Student: The target is the reverse transcriptase RNase H-like domain-containing protein from Durocryptodira.

Target sequence: MSLRPPNYSKPFHLFVHERGGIASGVLTQLSGPHHFPLAFYSQQIDPVAQETPSCTRTLAAAALLITKAKSLTLGHFTTVWTSHALVNFCGNK

Starting nanobody, numbered sequentially: QVQLQESGGGLVQAGGSLRLSCAVSGISVSDLSFYWYRQAPGKQRELVAIIFIQGAIGYADSAKGRFTISRDNTKNTVYLQMDNLKPEDTAVYYCNADDPYNDYWGQGTQVTVSS

The predicted pose of the binder on its target:
Amino acid sequence: MSLRPPNYSKPFHLFVHERGGIASGVLTQLSGPHHFPLAFYSQQIDPVAQETPSCTRTLAAAALLITKAKSLTLGHFTTVWTSHALVNFCGNK
Amino acid sequence: QVQLQESGGGLVQAGGSLRLSCAVSGISVSDLSFYWYRQAPGKQRELVAIIFIQGAIGYADSAKGRFTISRDNTKNTVYLQMDNLKPEDTAVYYCNADDPYNDYWGQGTQVTVSS
């Protein structure tokens, strides 16, 4: 498993998963049809957020990992993906 | 009905390799994200590896460089290839998937690594 340096002419993709208060994610860019990893993240979410429902915890995890990824993305456009769709589950707010 | 069944566990000497399989029924392996978790006696269950629907893959720090998650759409199976096994990898390994409404777990397969 090899990490690649960022290519700032291409958009970033951040995949996020949360379970048990632990945010896990991978920052990637596409090379052809394949996502190649740039970085892996694992971080405990804020203790207050840990006491919230799963949907809210996943949003907190995404926000946390977006911030951690900024050291590599440098503010370039990043599409965020979660392990399942949250929009209808979270009530559209 | 989605069902997950792990196999491939066993006893192996340190430095050895095992490949775990998670046979999936009731849905295609390309339609959900899949996770491998493990739990050693007296410890909390921990994420080992994840493969997202889109094919992105992530690993826990303890698994990086030694474990490889993959899926095979033809056999409808998710795999965890475990190389350079260490005694601290001894645990029950679980295959897991979820959707917004359900959390699917296999029964687990025991991996024991002797020194």

Tutor: Every structure and binding outcome here comes from computation, not from experiment.

Student: What happens when the binder changes serine 33 to lysine in CDR1 and proline 100 to glutamine in CDR3?

Tutor: This mutant is predicted to bind worse, so the starting design remains the parent sequence. Ser33 grazes target Ser83, and Pro100 rests against target His84. Longer polar side chains may fit poorly there, but the mutant cannot be placed reliably, and neither edit can be singled out.

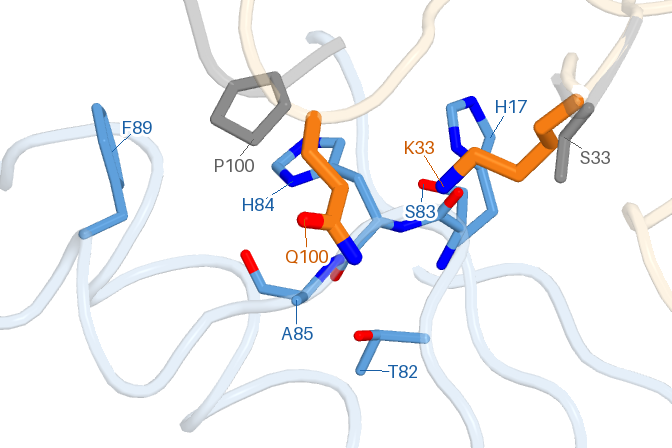
Serine 33 to lysine and proline 100 to glutamine, overlaid on the parent pose near target Ser83 and His84, with old side chains gray, new ones orange and target residues blue. In every panel, a dashed line is a polar contact in that particular model; the discussion ignores those that don't recur across predictions.

Student: What about aspartate 99 to valine in CDR3?

Tutor: The calculation disfavors it, and Asp99 stays. Its marginal contact with target His84 does not explain the result, and the mutant has no dependable pose.

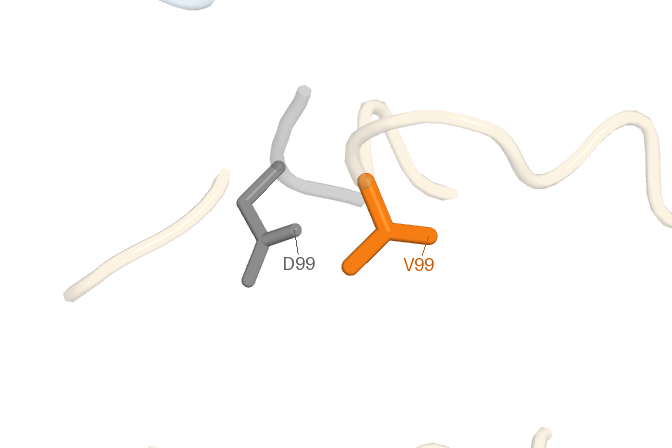
Aspartate 99 to valine, with no target residue close enough to be drawn.

Student: And phenylalanine 52 to tyrosine in CDR2?

Tutor: That is expected to reduce affinity and is dropped. Phe52 nestles among target Phe15, Val16, His17, Val26 and Ser83. Tyrosine's placement is uncertain, but its added hydroxyl may be costly to bury against this largely nonpolar patch.

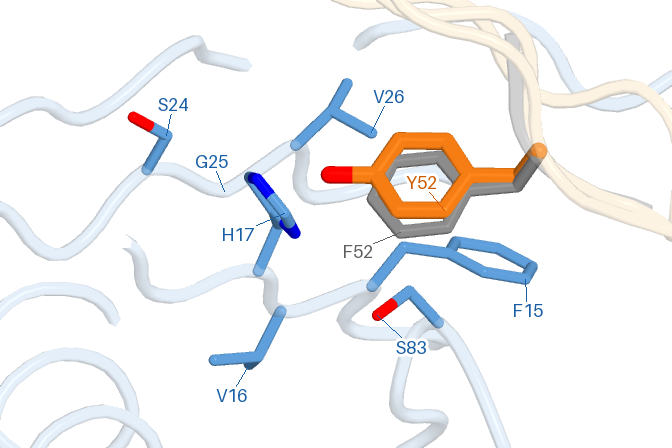
Phenylalanine 52 to tyrosine, overlaid on the parent pose near target Phe15, Val16, His17 and Val26.

Student: How does isoleucine 50 to proline fare with phenylalanine 52 to serine?

Tutor: The pair is predicted to bind worse, so neither is kept. Ile50 lies against target His17, part of the patch that Phe52 covers. No convincing complex emerges. Serine probably covers too little surface, and proline may distort the backbone, so either could be responsible.

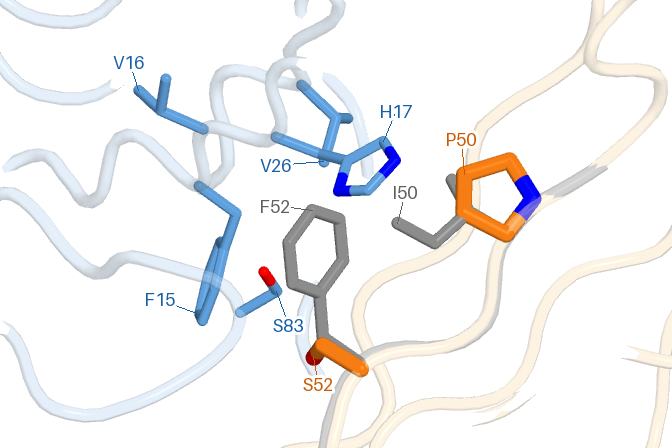
Isoleucine 50 to proline and phenylalanine 52 to serine, overlaid on the parent pose near target Phe15, His17 and Val26.

Student: What of aspartate 31 to serine in CDR1, together with phenylalanine 52 to tryptophan?

Tutor: This mutant is favored by the calculation and becomes the parent sequence. Position 31 has no consistent target contact before or after. Trp52 keeps the contacts with target Phe15, Val16, His17 and Val26, trades Ser83 for Gly25, and hydrogen-bonds to the Val16 backbone. Its broad ring carries an NH donor, which suits a nonpolar strand surface with an available backbone carbonyl. That makes tryptophan the likelier contributor, though the edits are not tested separately.

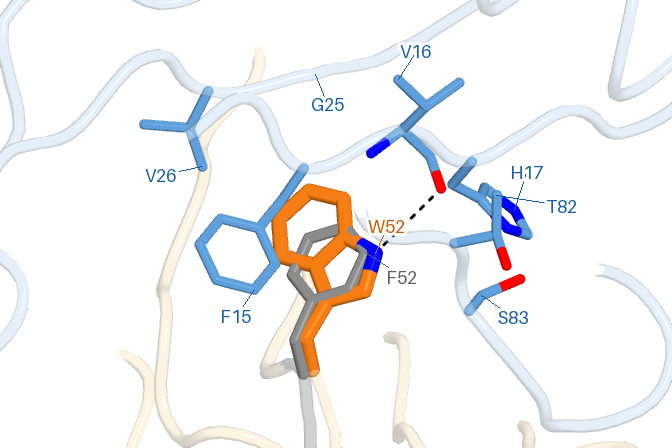
Phenylalanine 52 to tryptophan, with target Phe15, Val16, His17, Gly25 and Val26.

Student: Further along CDR2, what about glycine 58 to glutamine with tyrosine 59 to phenylalanine?

Tutor: Predicted binding is far worse, and both are discarded. Gly58 skims target Val26 and Phe40, while Tyr59 leans on target Met1 and Phe40. Glutamine may not fit where glycine does, but the mutant has no trustworthy pose, and the lost hydroxyl could also matter.

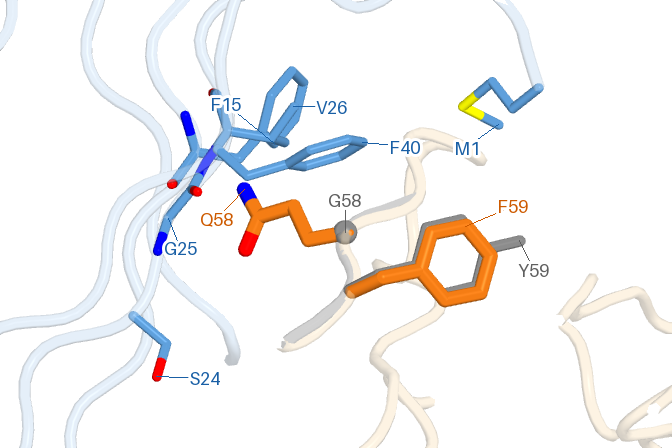
Glycine 58 to glutamine and tyrosine 59 to phenylalanine, overlaid on the parent pose near target Met1, Val26 and Phe40.

Student: What does isoleucine 57 to tryptophan do?

Tutor: Expected affinity is about the same, so Ile57 stays. Isoleucine only brushes target Val26 and Phe40, whereas tryptophan settles against target Pro37. Binder Asp98 gains a hydrogen bond to target His84, but binder Tyr37 loses its bond to target His17, and binder Lys64 leaves target Phe40. The gains and losses may cancel.

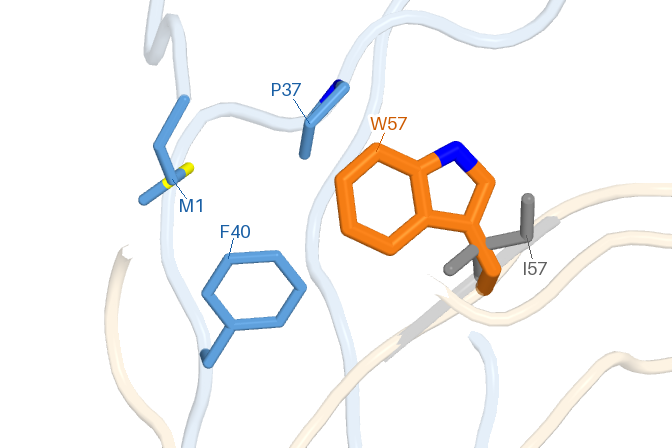
Isoleucine 57 to tryptophan, with target Met1, Pro37 and Phe40.

Student: And aspartate 98 to tyrosine in CDR3?

Tutor: It is disfavored by the calculation and set aside. Asp98 forms a salt bridge with target Arg19. The mutant cannot be positioned with confidence, but a neutral ring cannot replace that charge pairing, which plausibly explains the result.

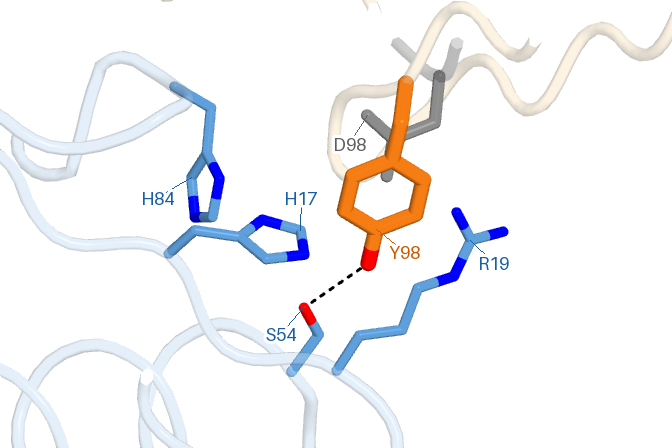
Aspartate 98 to tyrosine, with target His17, Arg19, Ser54 and His84.

Student: How about tyrosine 59 to glutamine?

Tutor: This edit is expected to enhance affinity and joins the parent sequence. Gln59 still lies against target Phe40 but gives up Met1, so an aromatic ring seems unnecessary here. Binder Asp98 gains side-chain and backbone hydrogen bonds with target His84, while binder Tyr37 loses its bond to target His17 and binder Lys64 its contact with Phe40. The benefit may come from a shift in how the binder sits, since the local contacts do not explain it.

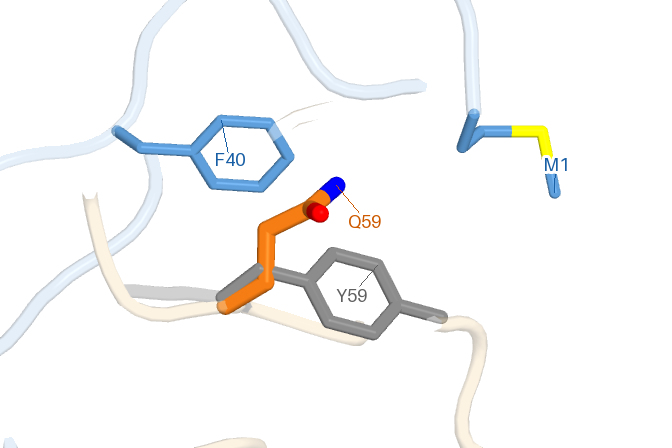
Tyrosine 59 to glutamine, with target Met1 and Phe40.

Student: What comes of serine 33 to asparagine?

Tutor: The calculation finds little difference, and Ser33 is retained. Serine hydrogen-bonds to the backbone of target Ser83, which asparagine hardly contacts. Binder Trp52 loses contact with target His17 and binder Asp98 loses its bonds to target His84, while binder Tyr37 regains its bond to His17. This suggests that the His84 bonds alone do not decide the outcome.

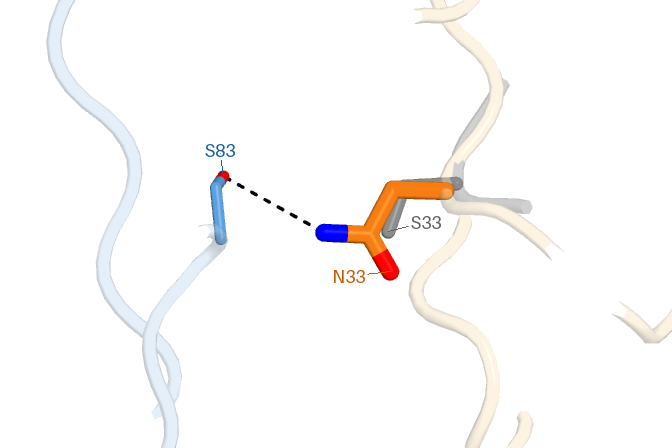
Serine 33 to asparagine, with target Ser83.

Student: And glutamine 59 to glutamate?

Tutor: Predicted binding is essentially unchanged, so Gln59 stays. Glutamate is similar in size but makes only glancing contact with target Phe40. The position appears to tolerate a negative charge without profiting from it.

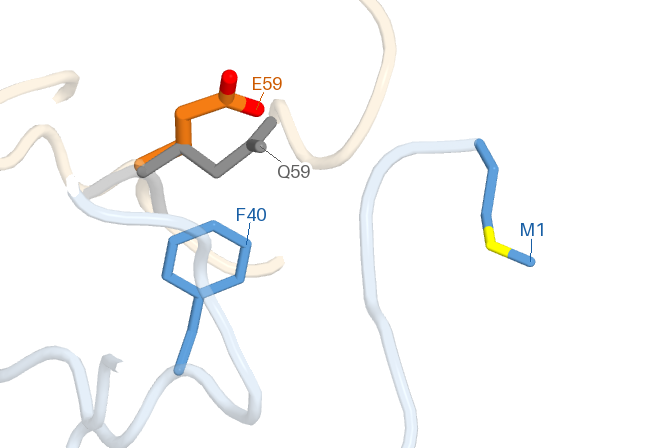
Glutamine 59 to glutamate, with target Met1 and Phe40.

Student: What about proline 100 to valine?

Tutor: It is neutral in the calculation and is not carried forward. In this parent sequence Pro100 has no persistent target contact, and valine merely grazes target His84, Asn88, Phe89 and Asn92. Such light contacts probably add little, and proline's ring seems dispensable.

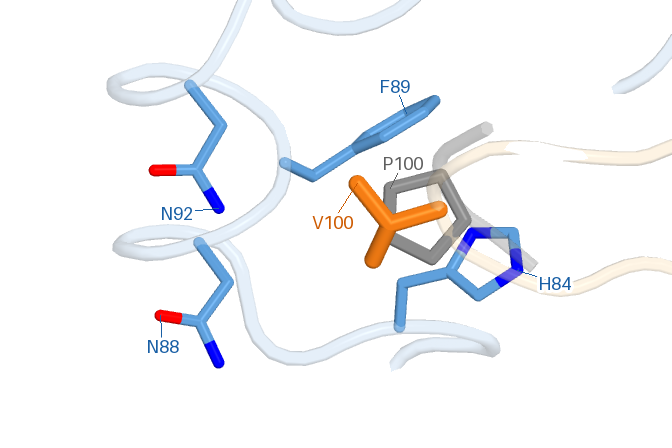
Proline 100 to valine, with target His84, Asn88, Phe89 and Asn92.

Student: How does aspartate 99 to valine behave alongside aspartate 103 to glutamate, also in CDR3?

Tutor: Together they are expected to reduce affinity, and the parent sequence stands. Glu103 preserves the salt bridge to target Arg19, and position 99 swaps a faint contact with target His84 for one with Phe89. Binder Asp98 and Pro100 even gain packing against target His84 and Asn88, respectively, so the contacts offer no clear cause. Val99 is suspect because it is also disfavored alone in the starting design, but Glu103 may contribute.

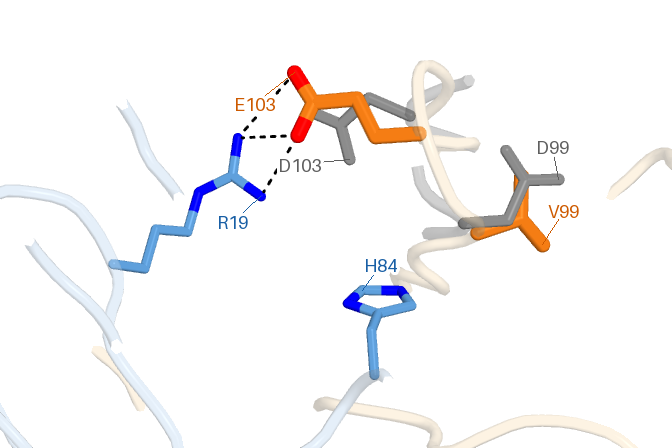
Aspartate 99 to valine and aspartate 103 to glutamate, with target Arg19 and His84.

Student: What happens with tyrosine 35 to serine in CDR1?

Tutor: The mutant is predicted to bind better and becomes the parent sequence. Tyr35 presses against target His17 and hydrogen-bonds to it, whereas Ser35 makes no lasting target contact. However, binder Tyr37 recovers its hydrogen bond to His17, and binder Tyr101 gains one to the backbone of target Asn88. Removing the bulky ring may let these other residues settle more comfortably.

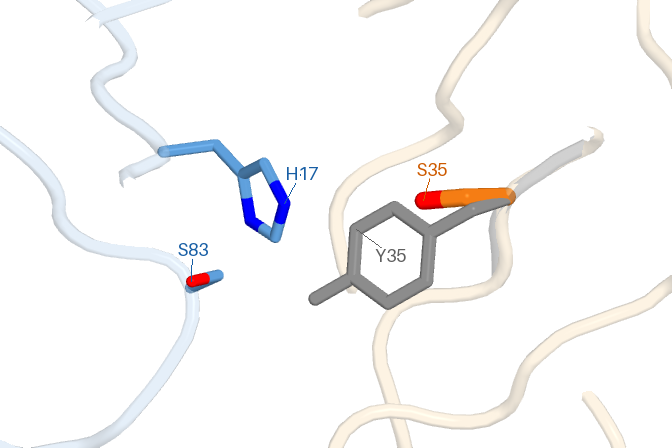
Tyrosine 35 to serine, with target His17 and Ser83.

Student: And isoleucine 50 to threonine in CDR2?

Tutor: The calculation disfavors it, so Ile50 remains. Isoleucine sits against target His17, which the smaller, more polar threonine scarcely reaches. Hydrogen bonds from binder Asp98 to target His84 and from binder Tyr101 to target Asn88 also disappear. Nonpolar bulk here probably helps seat the binder.

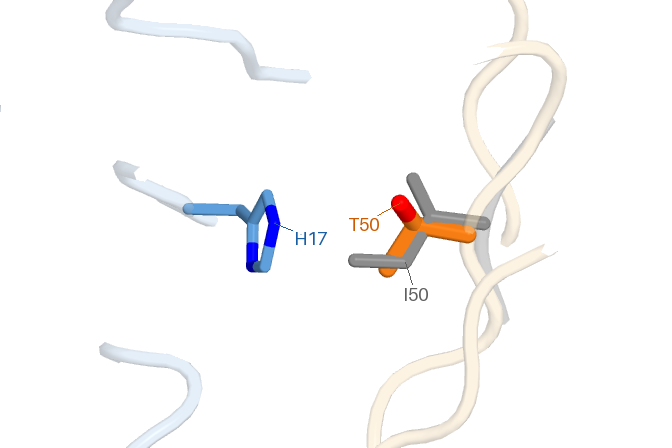
Isoleucine 50 to threonine, with target His17.

Student: What about alanine 56 to serine in CDR2, with proline 100 to alanine?

Tutor: The pair is expected to reduce affinity sharply and is dropped. Ala56 tucks against target Phe15 and His35, and Pro100 now rests on target His84 and Phe89. A hydroxyl beside those first rings, or less bulk and rigidity in CDR3, could be costly. There is no reliable mutant pose, and the two effects cannot be separated.

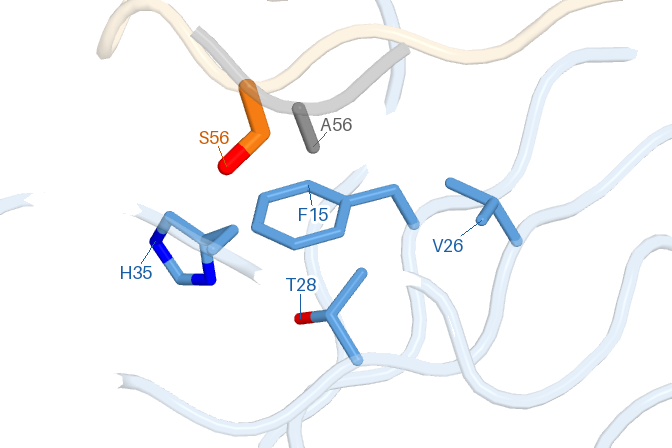
Alanine 56 to serine, with target Phe15, Val26, Thr28 and His35.

Student: How does glutamine 54 to isoleucine fare in CDR2?

Tutor: It is predicted to bind far worse, so Gln54 stays. Glutamine lies along target Phe15 and Trp81. Isoleucine is more hydrophobic, but it is shorter and branches near the backbone, so it may fit those rings poorly. Without a credible mutant complex, that remains an inference.

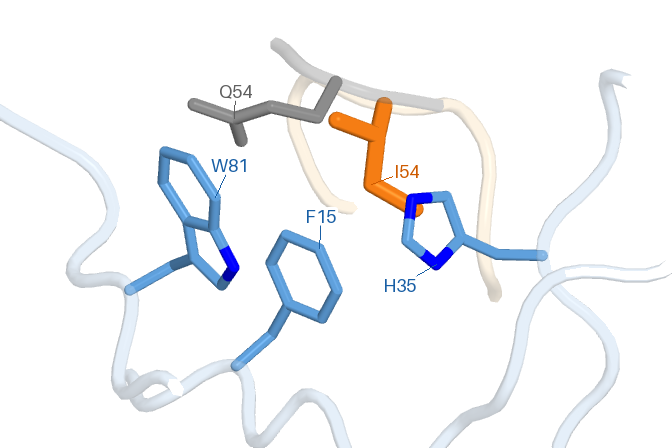
Glutamine 54 to isoleucine, with target Phe15, His35 and Trp81.

Student: Which design comes out best overall?

Tutor: The one carrying aspartate 31 to serine, tyrosine 35 to serine, phenylalanine 52 to tryptophan and tyrosine 59 to glutamine. It is predicted to bind far better than the start, with moderate confidence in the modelled interface.

Its sequence is: QVQLQESGGGLVQAGGSLRLSCAVSGISVSSLSFSWYRQAPGKQRELVAIIWIQGAIGQADSAKGRFTISRDNTKNTVYLQMDNLKPEDTAVYYCNADDPYNDYWGQGTQVTVSS

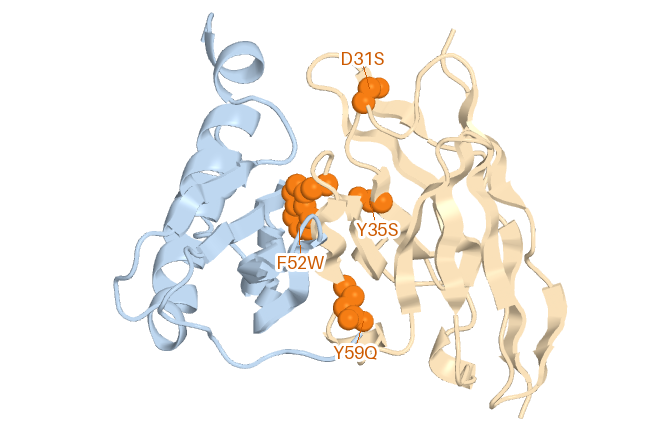
The whole final complex, with the target pale blue, the binder pale orange and side chains that differ from the start as orange spheres.

Student: So what does this target want from a binder?

Tutor: The predictions favor a closely fitted CDR2 over the target strands bearing Phe15, Val16, His17 and Val26. That means tryptophan at binder position 52 for broad packing and a backbone hydrogen bond, nonpolar isoleucine at 50, and flexible glutamine at 54. Keeping Ala56 and Gly58 small is prudent, though that evidence comes from paired edits. Target Arg19 is met by the binder's acidic Asp98 and Asp103, with framework Tyr37 and Trp105 against it, while CDR3 also reaches target His84, Asn88 and Phe89.

The calculation prefers small serine to tyrosine at binder position 35, and glutamine to tyrosine at 59, where glutamate does about as well. It argues against tyrosine at 52 or 98, threonine at 50, isoleucine at 54 and valine at 99. On this surface, shape and well-placed polar groups appear to matter more than added bulk or hydrophobicity.